# Reading an antibody interface with a cyanobacterial dehydrogenase

The target is a dehydrogenase from Cyanobacteriota.

Target sequence: MNDSFPSDIQQSIQQSLQEIALQMGQPLDERAAERLYRDASLLLDGIPCEPLTLARVAGTLLVYQVQNTEPEELEWFKSHVQQCSNDEEVEELIESIHRTDSL

Starting antibody Fv, numbered sequentially along each chain: VH: QVQLVESGGGLVQPGGSLRLSCAASGLQINVYKMNWVRQAPGKGLEWVSVINLWGLTSYADSVKGRFTISRHNSKNTLYLEMNSLRPEDTAVYYCARERIPPRAGFDVWGQGTTVTVSS VL: DIQLTQSPSSLSASVGDRVTITCQASQDISNNLNWYQQKPGKAPKLLIYDATSLETGVPSRFSASGSGTDFTFTISSLQPEDIATYYCQHIKSSGGLEVTFGGGTKVEIK

Backbone model:
């Protein structure tokens, strides 16, 4: 899944990121939400995944950003996503990070 | 400087209720997983409850259905509402911040507030 | 559910002694184990995360090793200020939000 989703799906994901960021007290403008979407899409390049999985990866990138983590901590996440082979492995990683079955 | 301060402990009769607060400064609690941990007199640490960044919660079996974890984002305060209290709920209650992987752990703790459940 | 068994439950040692504490998990938990120090009357303090990694500001006499089910915490040269109870901890990484602490090891000076 190396291409972006249709623009209406991309916009929906970006709006969800803005809503989550607002709830965290860290509002995102449209460019920042688009950047998170693009970063998540690049991480998932070559991994077949559903739009919800991309949204959860982007949401996780947002969490690392709002916690002001060190670069090596973010690289840990990125490398673990890239070691995944499919949607289910990505979802398991996301669930383990947030300690939940549902994001 | 990051700090957590618990309050609201006290003496309560069995079957009573109490609400604990954990006021945070130097961090926004809504971007972290936040936990309650208790310690009965002379005993070890027991995890009680967690709330994650999205408001999803979990509880130790010993407190399920009686305790409710919550937070108020604009007050930057975590709460533990305790109902149907039992003598075995007597403990010092700590709130703790939980870091995201790869450095997962409770890296900031309050000093605790004491709850005594006694006739 | 995962259970953590610490050994010993208590120990006494002299200043300068090497102290070793173990934590055994009921199943393979990889490196998802932390160590805490709790001095009398104080809140716990994180010493070791991810089984072996020393938290910033923790003296180098503290170390830890292990993975899977068997974990070891070591104080290379016990100091008077190391009187405390030490806890291992696992934070469940899938299938829920549970956190487990070991029963603790009380360390005293002879």
């Amino acid at each position: 899944m190396n291409d972006s989703f249709p623009s209406d799906i991309q916009q929906s994901i970006q709006q969800s990121l803005q809503e989550i960021a607002l709830q965290m007290g860290q509002p995102l403008d449209e460019r920042a939400a688009e950047r998170l979407y693009r970063d998540a899409s690049l991480l998932l390049d070559g991994i077949p995944c559903e739009p919800l999985t991309l949204a959860r990866v982007a949401g996780t990138l947002l969490v690392y950003q709002v916690q002001n983590t060190e670069p090596e901590e973010l690289e840990w996440f990125k490398s673990h996503v890239q070691q995944c082979s499919n949607d289910e492995e990505v979802e398991e990683l996301i669930e383990s990070i947030h300690r939940t079955d549902s994001l | 400087q990051v700090q957590l301060v618990e309050s609201g402990g006290g003496l309560v009769q069995p079957g009573g209720s109490l609400r604990l607060s954990c006021a945070a400064s130097g961090l926004q609690i809504n971007v972290y997983k936040m936990n309650w941990v208790r310690q009965a007199p002379g005993k070890g640490l027991e995890w009680v409850s967690v709330i994650n960044l999205w408001g999803l919660t979990s509880y130790a079996d010993s407190v399920k259905g009686r305790f409710t974890i919550s937070r108020h984002n604009s007050k930057n305060t975590l709460y533990l509402e305790m109902n149907s209290l039992r003598p075995e709920d007597t403990a010092v209650y700590y709130c703790a911040r939980e870091r995201i992987p790869p450095r997962a752990g409770f890296d900031v703790w309050g000093q605790g507030t004491t709850v005594t459940v006694s006739s | 559910d995962i259970q953590l068994t610490q050994s010993p439950s208590s120990l006494s040692a002299s200043v300068g002694d090497r102290v070793t504490i173990t934590c055994q998990a009921s199943q393979d938990i990889s490196n998802n184990l932390n160590w805490y120090q709790q001095k009398p009357g104080k809140a716990p303090k994180l010493l070791i995360y991810d089984a072996t990694s020393l938290e910033t500001g923790v003296p180098s006499r503290f170390s830890a090793s292990g993975s899977g089910t068997d974990f070891t915490f070591t104080i290379s040269s016990l100091q008077p200020e190391d009187i405390a109870t030490y806890y291992c901890q696992h934070i469940k990484s899938s299938g829920g939000l549970e956190v487990t602490f070991g029963g603790g090891t009380k360390v005293e000076i002879k």

All structures and outcomes here come from computation rather than experiment.

## The CDR3 loops

Could changing heavy-chain proline 101 to leucine and light-chain glycine 96 to arginine weaken the interaction?

Result: Yes, it likely weakens it greatly. Heavy-chain Pro101 rests against target Trp76 and Ile97, and its backbone hydrogen-bonds to target Tyr64. Light-chain Gly96 only grazes target Arg99 and Asp101. The variant cannot be placed reliably on the target, and neither substitution can be blamed alone.

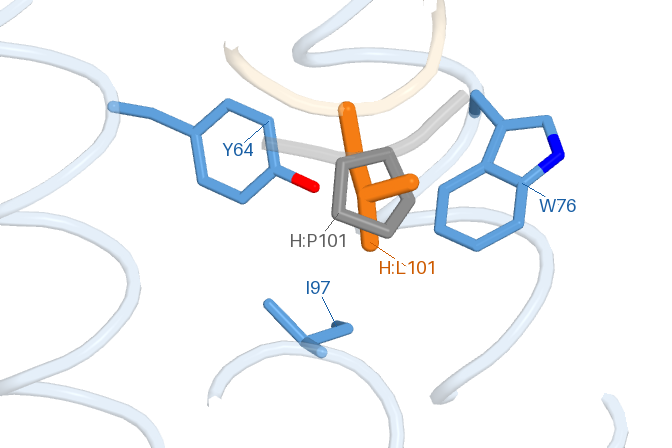
Heavy-chain proline 101 to leucine, overlaid on the earlier pose, with the old side chain gray, the new one orange and target Tyr64, Trp76 and Ile97 blue. Here and below, any dashes link polar atoms that lie close in one sampled model; the text counts only contacts that most of the models share.

## CDR-H1 and CDR-H2

Should we expect changing heavy-chain valine 31 to alanine to keep, gain or lose binding?

Result: It is predicted to gain binding, and this becomes the working design. Alanine gives up contact with target Val66 but still touches target Met24 and keeps the backbone hydrogen bond to target Gln67. Heavy-chain Gln28 now also meets Met24, and the backbone of heavy-chain Ile100 bonds to Gln67. The smaller side chain may let neighboring residues settle closer.

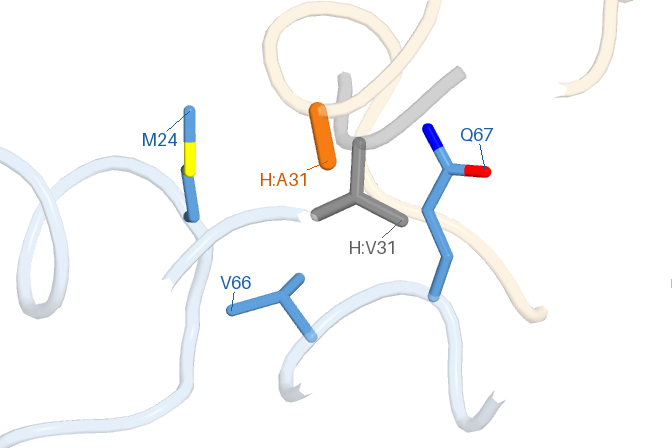
Heavy-chain valine 31 to alanine, beside target Met24, Val66 and Gln67.

Does changing heavy-chain leucine 56 to glutamine reduce affinity?

Result: No, predicted affinity increases, and the substitution is carried forward. Both side chains lie against target Thr100, so the contacts do not explain the gain. An amide may simply suit this polar target loop better than a hydrocarbon does.

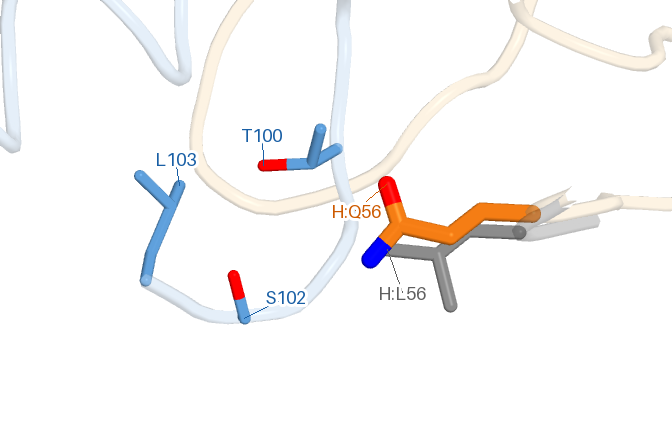
Heavy-chain leucine 56 to glutamine, beside target Thr100, Ser102 and Leu103.

## The CDR-H3 prolines and the CDR-H2 edge

Does changing heavy-chain proline 102 to lysine leave less affinity than the working design has?

Result: Yes, it is predicted to leave far less. The proline sits against target Glu73 and Trp76. Lysine could in principle pair with that glutamate, but no dependable bound arrangement emerges. The ring's compact shape or its restraint on the loop may matter more than charge.

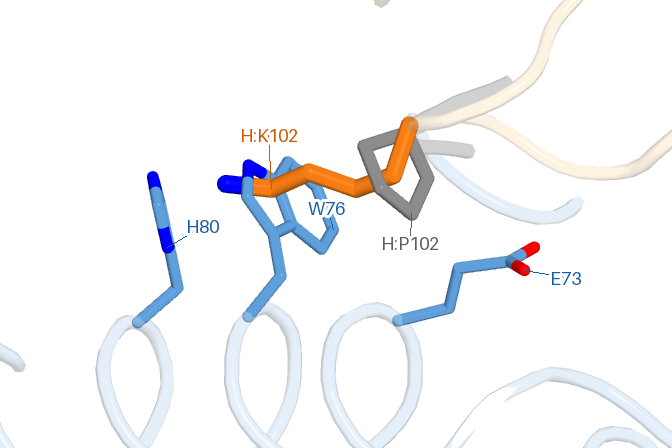
Heavy-chain proline 102 to lysine, overlaid on the earlier pose beside target Glu73, Trp76 and His80.

What happens when heavy-chain tryptophan 54 and glutamine 56 both change to asparagine?

Result: The modelled interaction loosens sharply. The tryptophan lies against target His98 and the glutamine against target Thr100, whereas the shorter asparagines only skim the target loop from Thr100 to Ser102. Lost reach and surface are plausible causes, though each substitution's share is unknown.

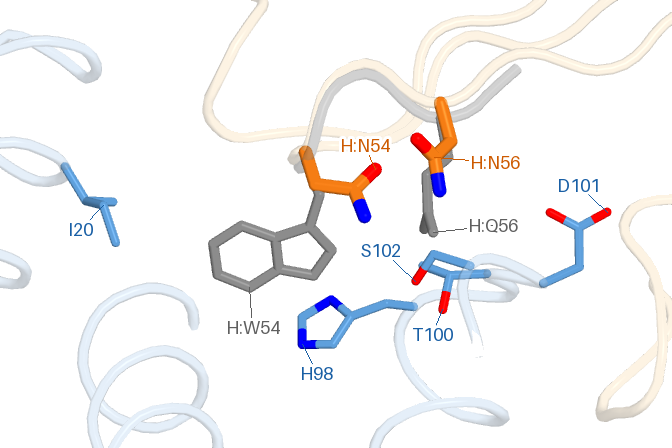
Heavy-chain tryptophan 54 and glutamine 56 to asparagine, with target Ile20, His98, Thr100, Asp101 and Ser102.

Could changing heavy-chain proline 101 to isoleucine weaken the interaction?

Result: Yes, a large loss is predicted. Isoleucine is hydrophobic enough for target Trp76 and Ile97, yet the variant has no convincing placement. This time the substitution stands alone, suggesting that nonpolar surface cannot replace proline's geometry.

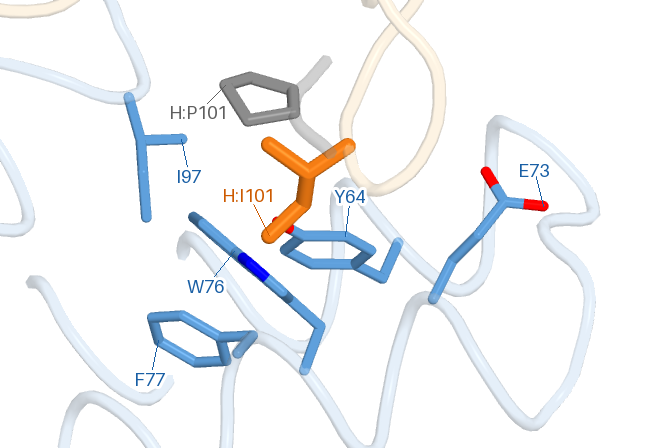
Heavy-chain proline 101 to isoleucine, overlaid on the earlier pose near target Tyr64, Trp76 and Ile97.

Would changing heavy-chain proline 102 to isoleucine keep, gain or lose binding?

Result: It is expected to lose binding heavily. The complex becomes too uncertain to show whether contact with target Glu73 and Trp76 survives. Since a charged and a nonpolar replacement both fare badly, the likelier cause is the missing proline ring.

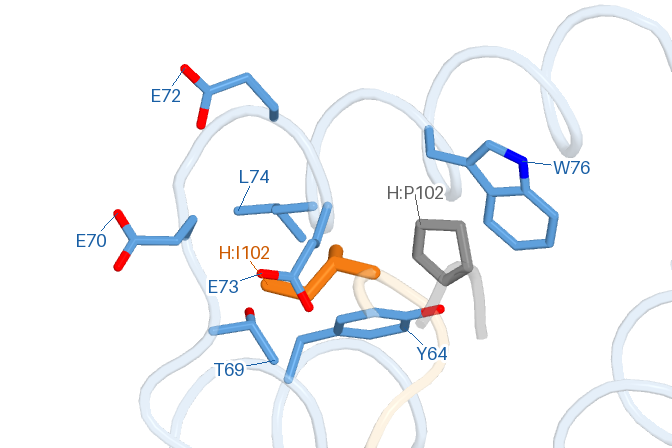
Heavy-chain proline 102 to isoleucine, overlaid on the earlier pose near target Glu70, Glu73 and Trp76.

## Around target Gln23, Gln67 and Arg99

Does changing heavy-chain tyrosine 32 to asparagine reduce affinity?

Result: Yes, computed affinity falls steeply. This CDR-H1 tyrosine leans on Gln67 in a target helix. A small amide probably cannot supply the same broad surface, although the variant's own contacts cannot be trusted.

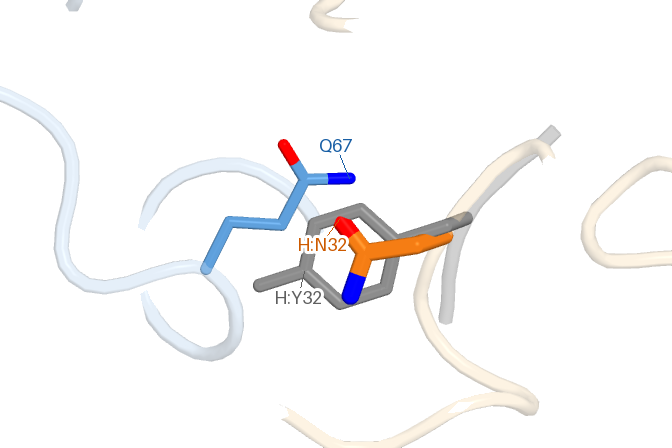
Heavy-chain tyrosine 32 to asparagine, beside target Gln67.

Does the variant changing heavy-chain asparagine 30 to tryptophan retain less affinity than the working design?

Result: Yes, much less is predicted. The asparagine hydrogen-bonds to the backbone of target Gln23 and touches target Met24. With tryptophan, no clear binding position is found. A bulky ring probably cannot reproduce that short polar link.

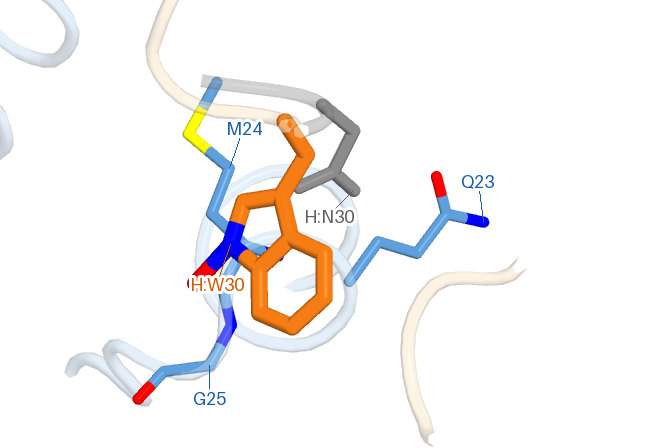
Heavy-chain asparagine 30 to tryptophan, beside target Gln23, Met24 and Gly25.

What does changing heavy-chain asparagine 30 to histidine, together with heavy-chain glutamate 98 to glutamine, do to the interaction?

Result: It loosens the predicted interaction severely. One substitution alters the partner of the target Gln23 backbone, and the other removes the charge behind a salt bridge to target Arg99. The resulting complex is unreliable, and either change or both could be responsible.

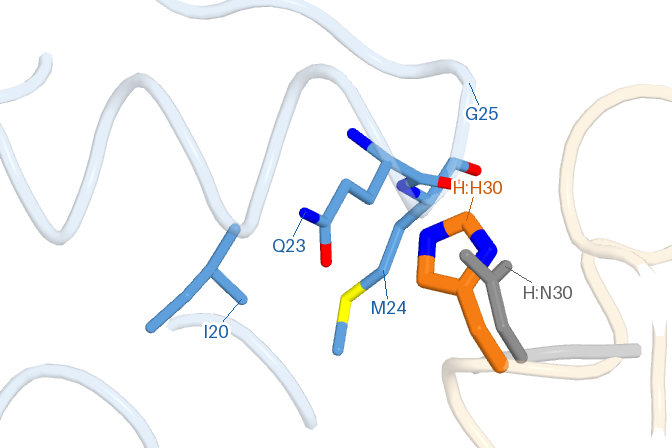
Heavy-chain asparagine 30 to histidine, overlaid on the earlier pose near target Ile20, Gln23, Met24 and Gly25.

Could changing heavy-chain isoleucine 100 to glycine weaken the interaction?

Result: Yes, it is expected to weaken it drastically. This CDR-H3 isoleucine nestles among target Val63, Tyr64, Gln67 and Ile97. Glycine has no side chain to cover that largely hydrophobic patch and makes a loop more flexible, which may be why no credible complex is predicted.

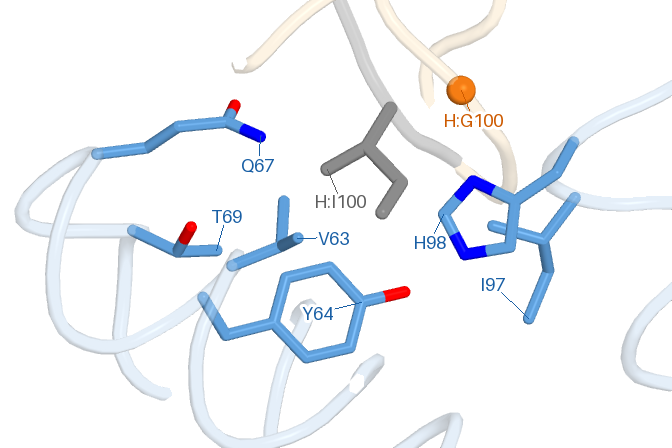
Heavy-chain isoleucine 100 to glycine, among target Val63, Tyr64, Gln67 and Ile97.

Is changing heavy-chain tyrosine 32 to phenylalanine likely to keep, gain or lose binding?

Result: A loss is predicted, though a smaller one than with asparagine. Phenylalanine still meets target Gln67, so the contacts leave the decline unexplained. Together, the two variants suggest that both the ring and its hydroxyl contribute.

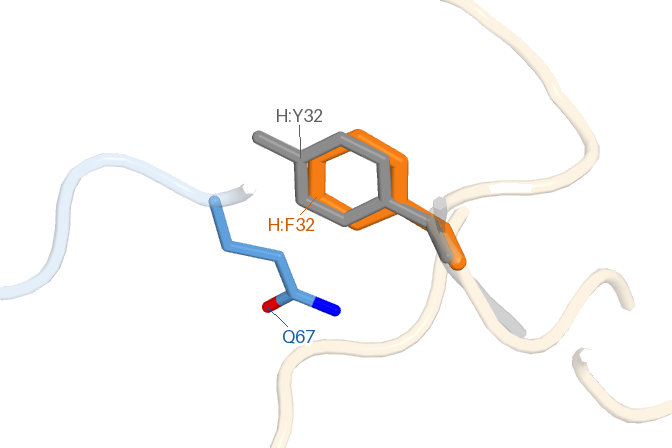
Heavy-chain tyrosine 32 to phenylalanine, beside target Gln67.

Does changing heavy-chain glutamine 28 to asparagine and heavy-chain lysine 33 to isoleucine reduce affinity?

Result: No, modelled affinity increases, and both enter the working design. Heavy-chain Asn28 keeps contact with target Met24 and adds hydrogen bonds to the target backbone at Gln23 and Met24. Heavy-chain Ile33 loses lysine's hydrogen bond to the target Ile97 backbone, but stays against target His98 and Arg99 without placing a positive charge beside that arginine. Meanwhile, heavy-chain Ala31 reaches target Val66, and heavy-chain Ile100 no longer presses on target Gln67. The new bonds, the relief of repulsion or both may account for the gain.

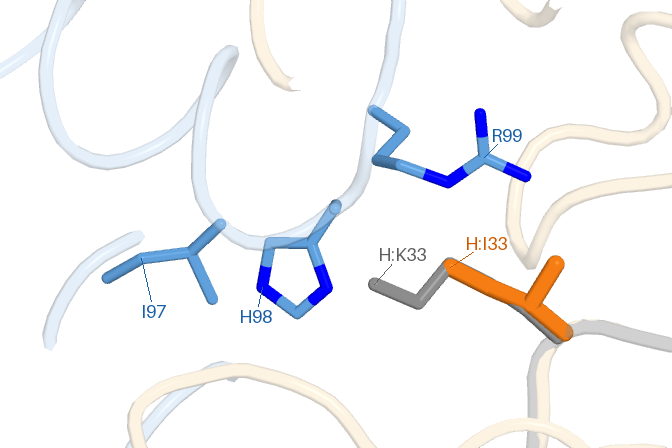
Heavy-chain lysine 33 to isoleucine, beside target Ile97, His98 and Arg99.

Does changing heavy-chain isoleucine 100 to tyrosine leave less affinity than the working design has?

Result: No, predicted affinity is about the same, and isoleucine stays. Tyrosine keeps the contacts with target Val63, Tyr64 and Ile97 and also reaches target Gln67 and His98, with a hydrogen bond to each. However, heavy-chain Asn28 loses its bond to target Gln23, and heavy-chain Ile33 loses contact with target His98. The gains and losses may cancel.

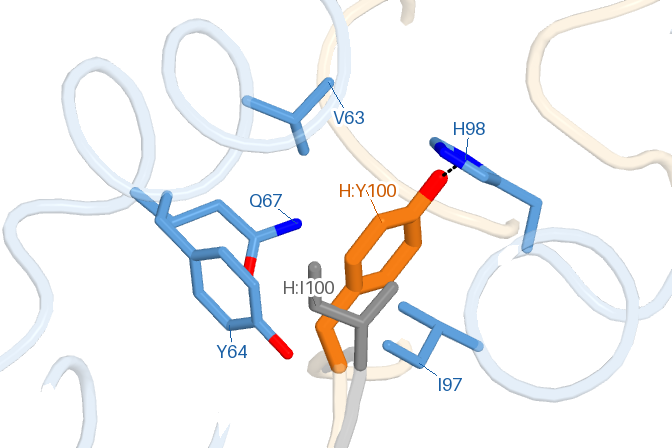
Heavy-chain isoleucine 100 to tyrosine, among target Val63, Tyr64, Gln67, Ile97 and His98.

What happens on changing heavy-chain asparagine 30 to valine and light-chain valine 99 to tyrosine?

Result: The computed interaction becomes far looser. Heavy-chain Val30 touches target Met24, but its side chain cannot hydrogen-bond to target Gln23, and heavy-chain Asn28 loses its bond there too. Light-chain position 99 only brushes target Arg99 either way. Among other shifts, heavy-chain Asn52 moves its hydrogen bond from the target backbone at Arg99 to His98, and heavy-chain Trp54 leaves target Leu103. The lost Gln23 bonds fit the other results at position 30, though the light-chain change may contribute.

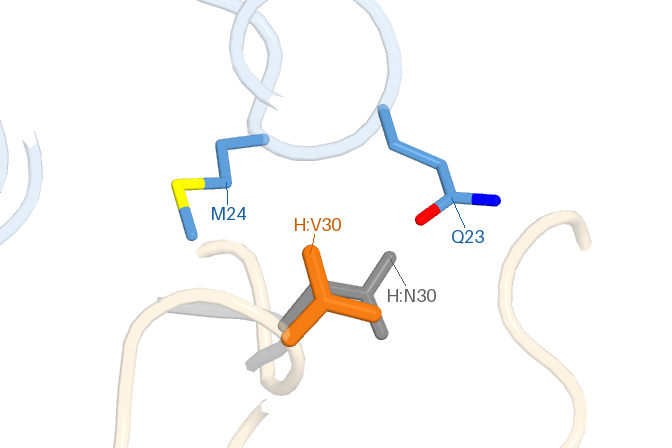
Heavy-chain asparagine 30 to valine, beside target Gln23 and Met24.

## The whole interface

The best design carries four heavy-chain substitutions: glutamine 28 to asparagine, valine 31 to alanine, lysine 33 to isoleucine and leucine 56 to glutamine. It is predicted to bind far better than the starting antibody, with a confidently modelled interface.

Final sequence: VH: QVQLVESGGGLVQPGGSLRLSCAASGLNINAYIMNWVRQAPGKGLEWVSVINLWGQTSYADSVKGRFTISRHNSKNTLYLEMNSLRPEDTAVYYCARERIPPRAGFDVWGQGTTVTVSS VL: DIQLTQSPSSLSASVGDRVTITCQASQDISNNLNWYQQKPGKAPKLLIYDATSLETGVPSRFSASGSGTDFTFTISSLQPEDIATYYCQHIKSSGGLEVTFGGGTKVEIK

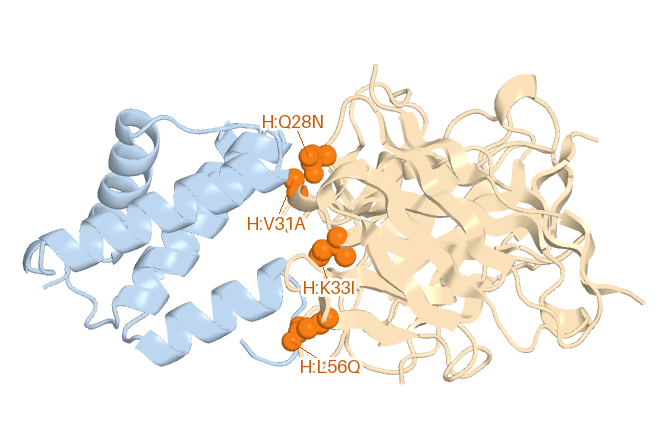
The final complex, with the target pale blue, the binder pale orange and the substituted side chains as orange spheres.

So what does this target want? In CDR-H3, the predictions favor prolines at heavy-chain 101 and 102 against target Trp76, and a substantial hydrophobic or aromatic side chain at heavy-chain 100. Heavy-chain Glu98 and Arg103 form salt bridges with target Arg99 and Glu73, though neither is tested alone.

In CDR-H1, they favor asparagines at 28 and 30 to bond with the target backbone, a small residue at 31, tyrosine at 32 and an uncharged residue at 33, with the evidence for 28 and 33 coming only as a pair. In CDR-H2, they favor glutamine at 56 and, less certainly, tryptophan at 54.

They argue against replacing either proline, stripping the side chain from heavy-chain 100, or giving up heavy-chain Asn30 or Tyr32.